# A helical minibinder against a DUF1893 domain-containing protein

The binder covers a mostly helical surface near the C-terminal end of the target sequence, which comes from a DUF1893 domain-containing protein of a Bacillota bacterium. Nonpolar side chains lie there among several glutamates and a lysine.

Target sequence: MTDSEKAKELLEKGNYTLVLVSKDQIETDSLRGVHPLLNRMGKDYSSYSAADKVIGKGAAFLYILLKIKNVSCHIISKPALEIFRHYGIHVDYEKLVEHIYNHQKDGYCPVEEATSLVETPEEALPIIYETLKKLGEK

Starting binder: MSEAKRIFREIKELFRELIRALAEGDDEKMEEIIKQLFKLLEKIFSEGLAEEFSEREQRNINFVARFAKAIAQ

Predicted complex (target, then binder):
Amino acid sequence: MTDSEKAKELLEKGNYTLVLVSKDQIETDSLRGVHPLLNRMGKDYSSYSAADKVIGKGAAFLYILLKIKNVSCHIISKPALEIFRHYGIHVDYEKLVEHIYNHQKDGYCPVEEATSLVETPEEALPIIYETLKKLGEK
Amino acid sequence: MSEAKRIFREIKELFRELIRALAEGDDEKMEEIIKQLFKLLEKIFSEGLAEEFSEREQRNINFVARFAKAIAQ
């Protein structure tokens, strides 16, 4: 069983939002949004495969910064998919959508709105931090 | 290039500069950029340019305005 297959299986069986696997090393998280990735910034996960539920453009930039090269998810947005392909990240997904909407469905997620104006992973990190700090998920 | 298109480009560039100033902790540059953003937003209204922008551009402008207000407070 590959690291990616292990990550997918754990995600489906557990109550997790993110699973990271590298051989016998397993990390799990249950925080929402980009928080599981954001809380891991500054670390090198290049040997890990990830299983996620919903990936937008903001999360895609964070995967690049963590150096993760194999990702699976249930739902990915078109902008996120294009980012992964541009940076050579392998992604398996069940469903492709145009946009990631906020929880209240009265607009896009604030992180998605903020990252629509961003072109590089290095620009994405500070805007994600400040968006969550100042505006939260709305 | 139309006036509206030039203003939109300028807003995007100022927004990126604002993000860099925030990352560097440069409060003086941050305040200067916020002043410039508010002047451009006022110009949009005073020159009747709001409807020259696409729906996507309007959402981007509105987000930048909200972001700048949150930072200024």

Binder helix 1 lies across target Leu117, Glu123, Pro126, Ile127 and Glu130. Helix 3 meets target Tyr108, Glu113, Ala114, Ser116 and Leu117, then continues over Glu130, Lys134 and Leu135.

Every structure and effect described here rests on a computed prediction of the interface, with nothing measured. Each variant is made from, and compared with, the template, meaning the best design so far. All swaps are in the binder.

## Contacts along helices 1 and 3

With L22E, predicted binding is weaker. Leu22 on binder helix 1 rests against target Glu130, and the variant cannot be placed reliably on the target. Replacing a nonpolar contact with a carboxylate beside another carboxylate probably introduces repulsion.

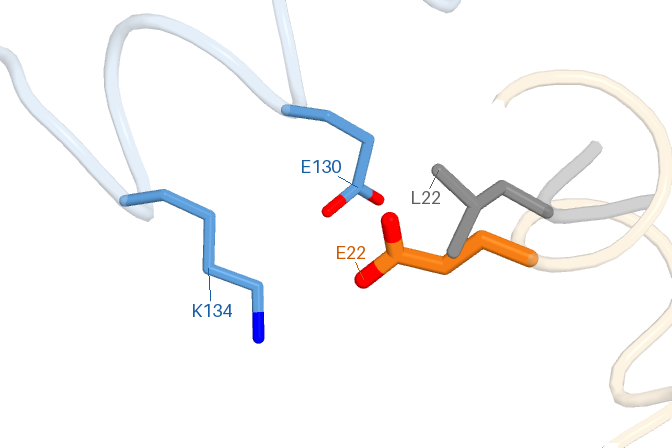
L22E beside target Glu130 and Lys134, with the old side chain in gray, the new one in orange and target residues in blue. Each close-up shows one of several predicted models, with close polar atoms joined by dashes; the text goes by what most predictions agree on, which may be fewer bonds.

R59A leaves predicted binding about the same. Arg59 on binder helix 3 leans on target Tyr108, whereas alanine only grazes Tyr108 and Glu113. Elsewhere, binder Arg16 gains a salt bridge to target Glu123, and binder Phe67 reaches target Leu135. The lost contact may be minor or offset by these gains. The swap is not kept.

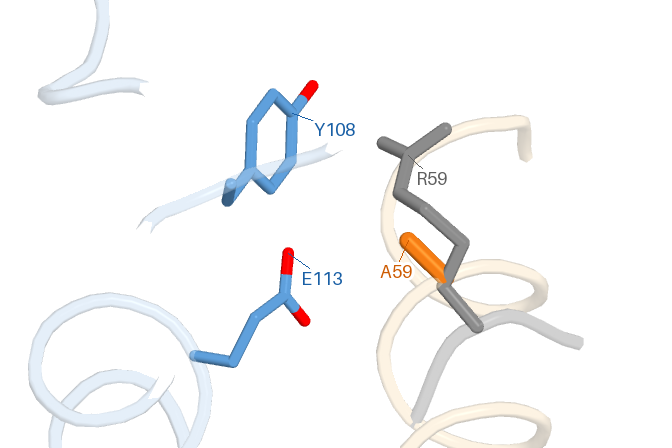
R59A with target Tyr108 and Glu113.

F63Q is predicted to destabilize the complex severely. Phe63 on binder helix 3 sits against target Glu113, Ala114 and Leu135, and with glutamine no dependable arrangement emerges. A polar amide is probably a poor substitute for a broad ring on this partly nonpolar patch.

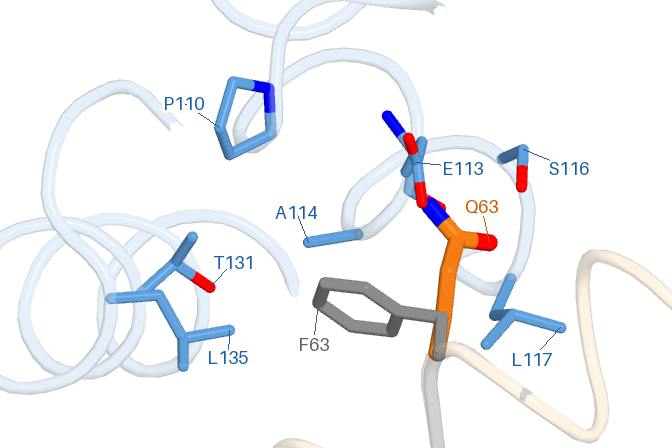
F63Q, overlaid on the template's pose, among target residues including Glu113, Ala114 and Leu135.

Together, R16Y and L22Y make predicted binding much weaker. On helix 1 of the template, Arg16 brushes target Leu117, Glu119 and Glu123, while Leu22 meets target Glu130. How the variant docks is uncertain. Lost charge or added bulk could be responsible, and the two swaps cannot be judged separately.

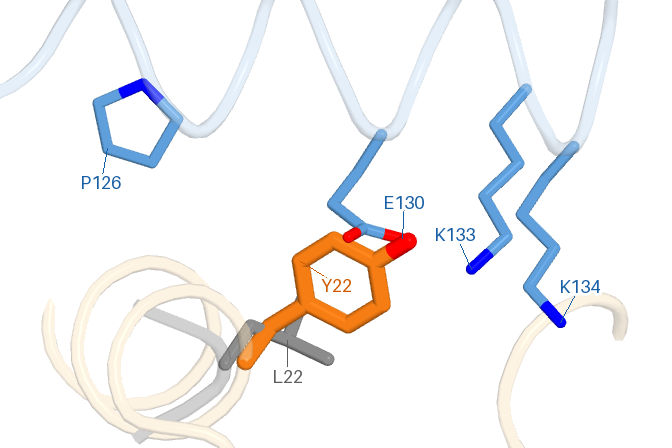
L22Y, overlaid on the template's pose, near target Pro126, Glu130, Lys133 and Lys134.

Predicted binding is also much weaker with R16I alone, and the binder has no well-defined placement. Although binder Arg16 touches the target only lightly, its positive charge may complement target Glu119 and Glu123 in a way that a short, branched hydrocarbon cannot.

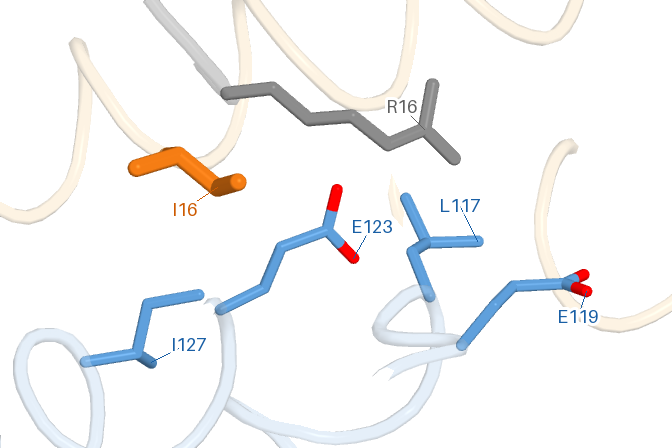
R16I with target Leu117, Glu119, Glu123 and Ile127.

A70F is predicted to destabilize the complex. Ala70, near the end of binder helix 3, just reaches target Lys134 and Leu135. There may be too little room for a ring, though the variant's docking is too uncertain to show a clash.

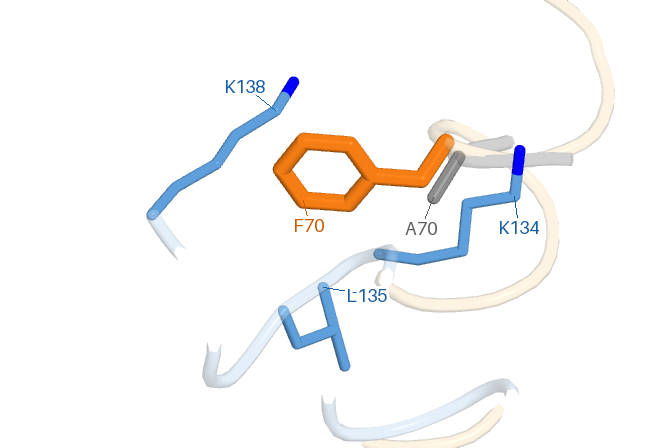
A70F near target Lys134, Leu135 and Lys138.

Combining L22F with F63Q gives much weaker predicted binding. The swaps alter the helix 1 contact with target Glu130 and the helix 3 contact with target Glu113, Ala114 and Leu135, and no reliable complex results. F63Q causes a large loss by itself, so this says little about phenylalanine at binder position 22.

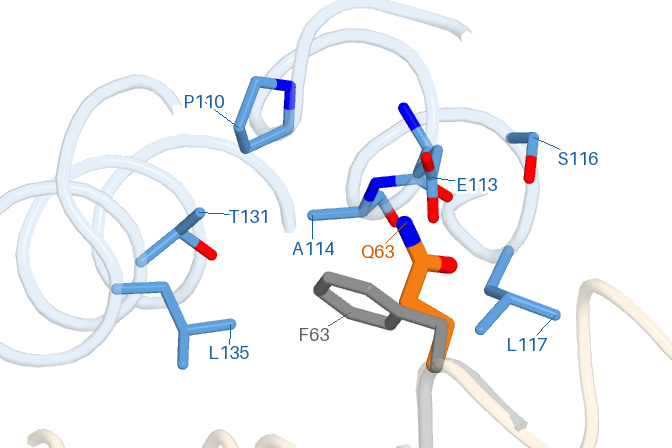
F63Q in the double variant, overlaid on the template's pose, with target residues including Glu113, Ala114 and Leu135.

## Helix 1 beside target Pro126 and Glu123

A23G makes essentially no difference to predicted binding. The methyl group of binder Ala23 touches target Pro126, while glycine holds no consistent contact. That small contact appears dispensable, and the starting design remains the template.

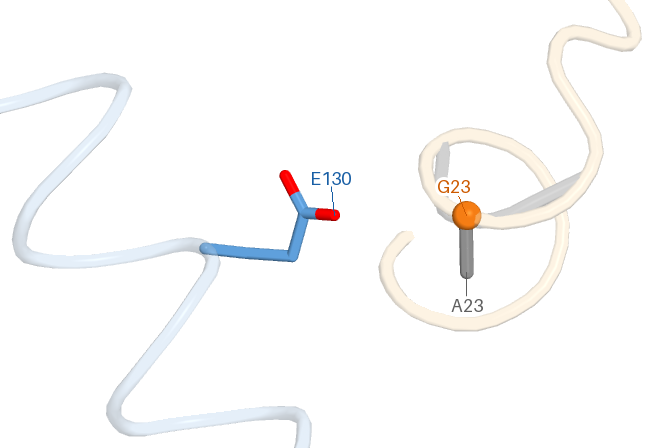
A23G near target Glu130, with the earlier binder overlaid on the new pose.

R16K is predicted to stabilize the complex. Where binder Arg16 only skims the surface, lysine lies against target Glu123 and forms a salt bridge with it. Binder Ile19 also gains contact with target Glu130, and binder Phe67 with target Lys134 and Leu135. Lysine keeps the charge on a smaller head group, which may let the binder settle more closely. This variant becomes the template.

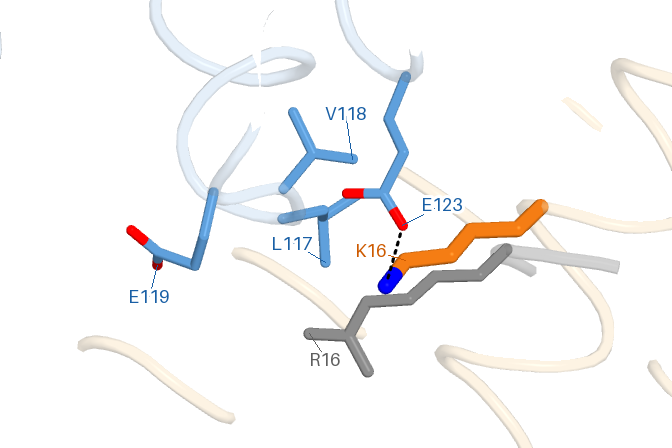
R16K with target Leu117, Val118, Glu119 and Glu123.

## Helix 3 and its surroundings

With M30K and F67L together, predicted binding is stronger. Position 30 on binder helix 2 has no lasting target contact before or after. On helix 3, Phe67 touches target Glu130, Thr131, Lys134 and Leu135, whereas leucine keeps only the last two. Binder Phe63 also loses contact with target Leu117. These contacts do not explain the gain, and neither swap can take the credit alone. Both enter the template.

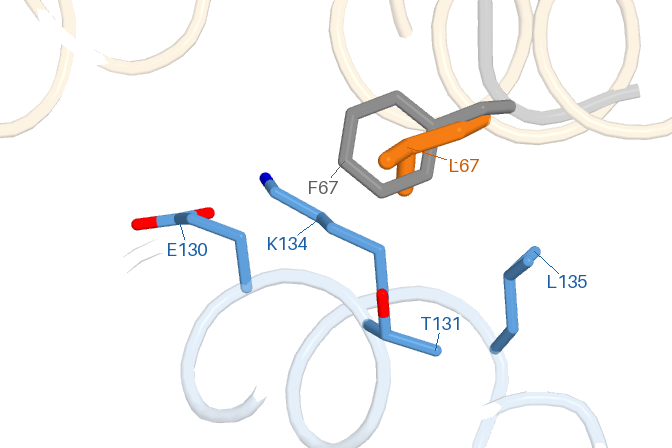
F67L with target Glu130, Thr131, Lys134 and Leu135.

R66E weakens predicted binding. Both arginine and glutamate at this helix 3 position lie against target Leu135, so the contacts offer no clear cause. One possibility is that reversing the charge is unfavorable near a glutamate-rich surface.

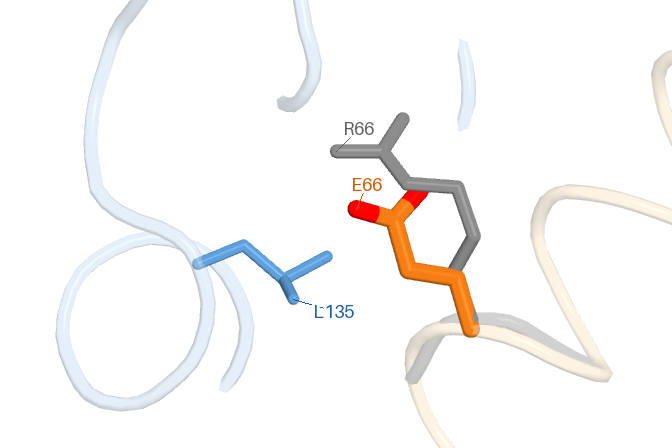
R66E beside target Leu135.

The R59E swap is predicted to destabilize the complex. In this template, Arg59 touches target Tyr108 and Glu113. Glutamate holds neither contact, although binder Lys12 picks up target Leu117. Since alanine is tolerated here in the starting design, repulsion from target Glu113 is a likelier cause than the loss of arginine itself.

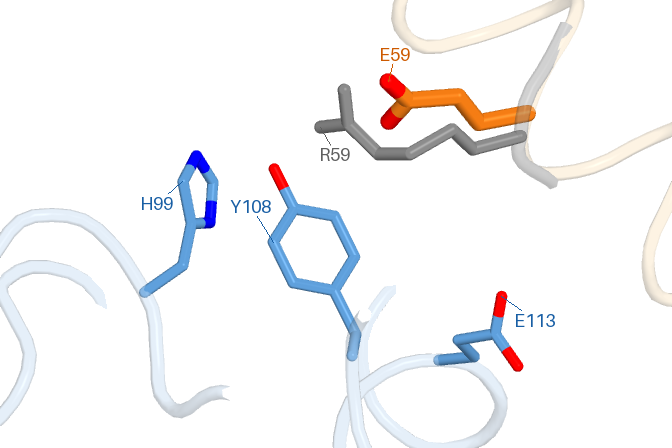
R59E with target His99, Tyr108 and Glu113.

For I71E, predicted binding is much weaker. Ile71, near the binder's C terminus, rests on target Lys134, and glutamate keeps that contact while adding a salt bridge. An ion pair at the edge of the interface may not repay the loss of isoleucine's nonpolar surface against the hydrocarbon stem of the lysine.

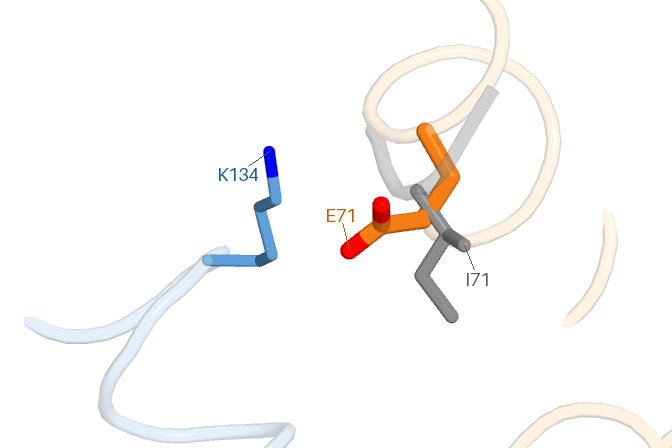
I71E beside target Lys134.

A65Q leaves predicted binding essentially unchanged. Neither residue at this helix 3 position makes a persistent contact with the target, which is consistent with a site outside the interface. The template keeps alanine.

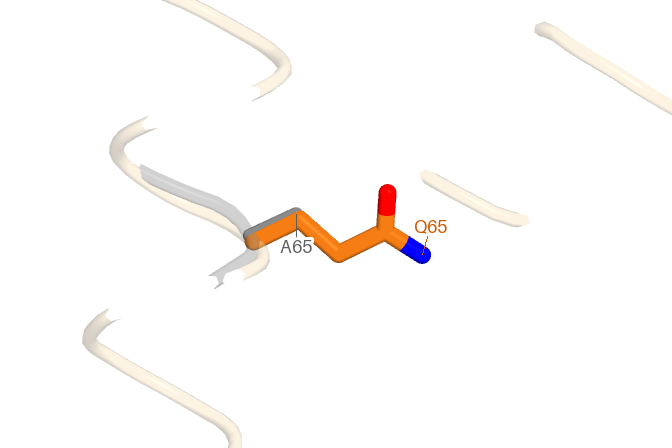
A65Q, with no target residue close enough to be drawn.

F63M is predicted to destabilize the complex greatly. In this template, Phe63 spans target Pro110, Glu113, Ala114, Thr131 and Leu135, and methionine no longer reaches Pro110 or Thr131. Nonpolar character alone seems insufficient, perhaps because a thin, flexible chain cannot fill the space as a rigid ring does.

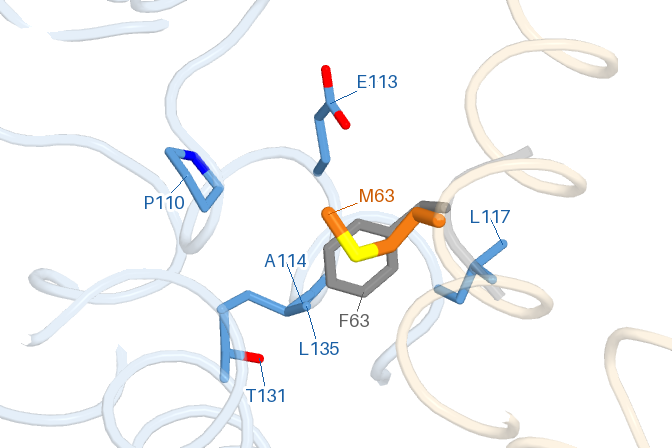
F63M among target Pro110, Glu113, Ala114, Leu117, Thr131 and Leu135.

## Side chains near the target's glutamates

Pairing K16Y with F63L makes predicted binding much weaker. In the template, Lys16 touches target Val118 and forms salt bridges with Glu119 and Glu123, while binder Phe63 fills the patch around target Ala114. The variant has no trustworthy placement. Losing either the charge or the ring could account for this, and their shares are unknown.

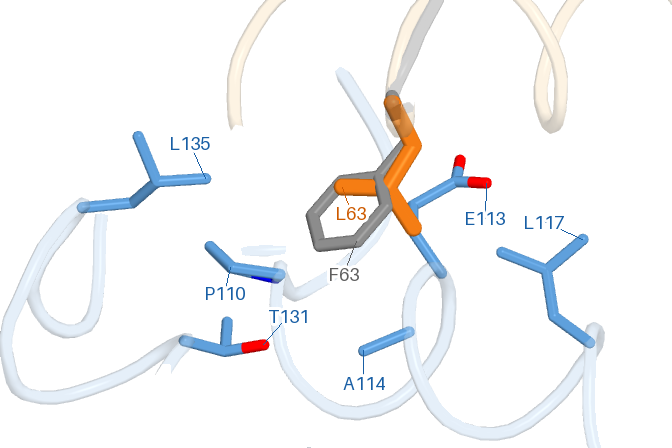
F63L, overlaid on the template's pose, with target residues including Pro110, Ala114, Thr131 and Leu135.

L22I makes predicted binding much stronger. Leucine and isoleucine both lie against target Glu130. Further along helix 1, binder Lys12 gains contact with target Leu117, and binder Lys16 settles against target Glu119 while losing its salt bridge to Glu123. Branching closer to the backbone may adjust how the helix sits, but these modest changes do not explain the size of the gain. The swap is kept.

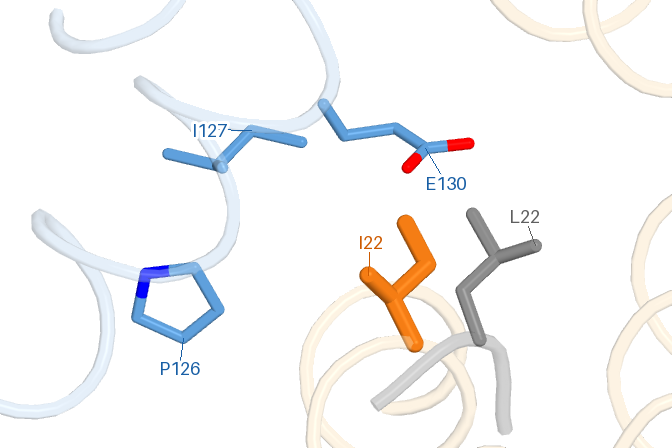
L22I with target Pro126, Ile127 and Glu130.

## The interface as a whole

The best design carries R16K, L22I, M30K and F67L. Its interface is modelled with confidence, and its predicted binding is much stronger than that of the starting design.

Final binder: MSEAKRIFREIKELFKELIRAIAEGDDEKKEEIIKQLFKLLEKIFSEGLAEEFSEREQRNINFVARLAKAIAQ

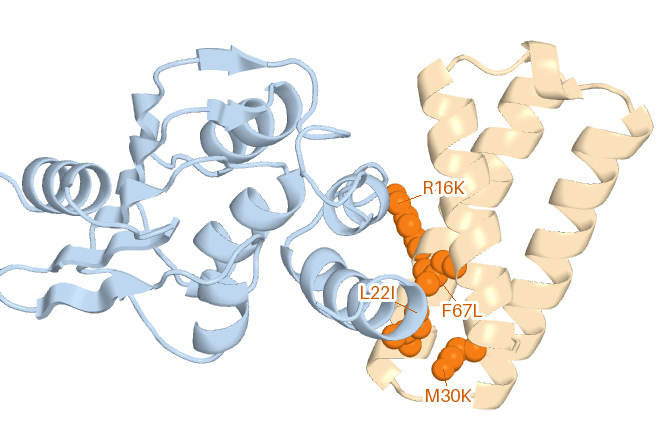
The final complex, with the target in pale blue, the binder in pale orange and side chains that differ from the start as orange spheres.

On binder helix 1, the predictions favor lysine at position 16, facing target Glu119 and Glu123, and isoleucine at 22, against target Glu130. Binder Phe15 and Ile19 together cover target Leu117, Pro126 and Ile127, and Asn60 on helix 3 hydrogen bonds to target Ser116. No variant changes these three binder residues, so their importance is inferred from structure alone.

On helix 3, the predictions favor phenylalanine at 63, arginine over glutamate at 66, a small residue at 70 and isoleucine at 71. Binder Leu67 is supported only in combination with Lys30. Positions 23, 59 and 65 tolerate glycine, alanine and glutamine, respectively.

The predictions argue against glutamate at binder positions 22, 59, 66 and 71, against giving up the charge at 16 or the ring at 63, and against a bulky ring at 70. Overall, they favor closely fitted nonpolar side chains, even against the stems of charged target residues, with a positive charge beside target Glu119 and Glu123.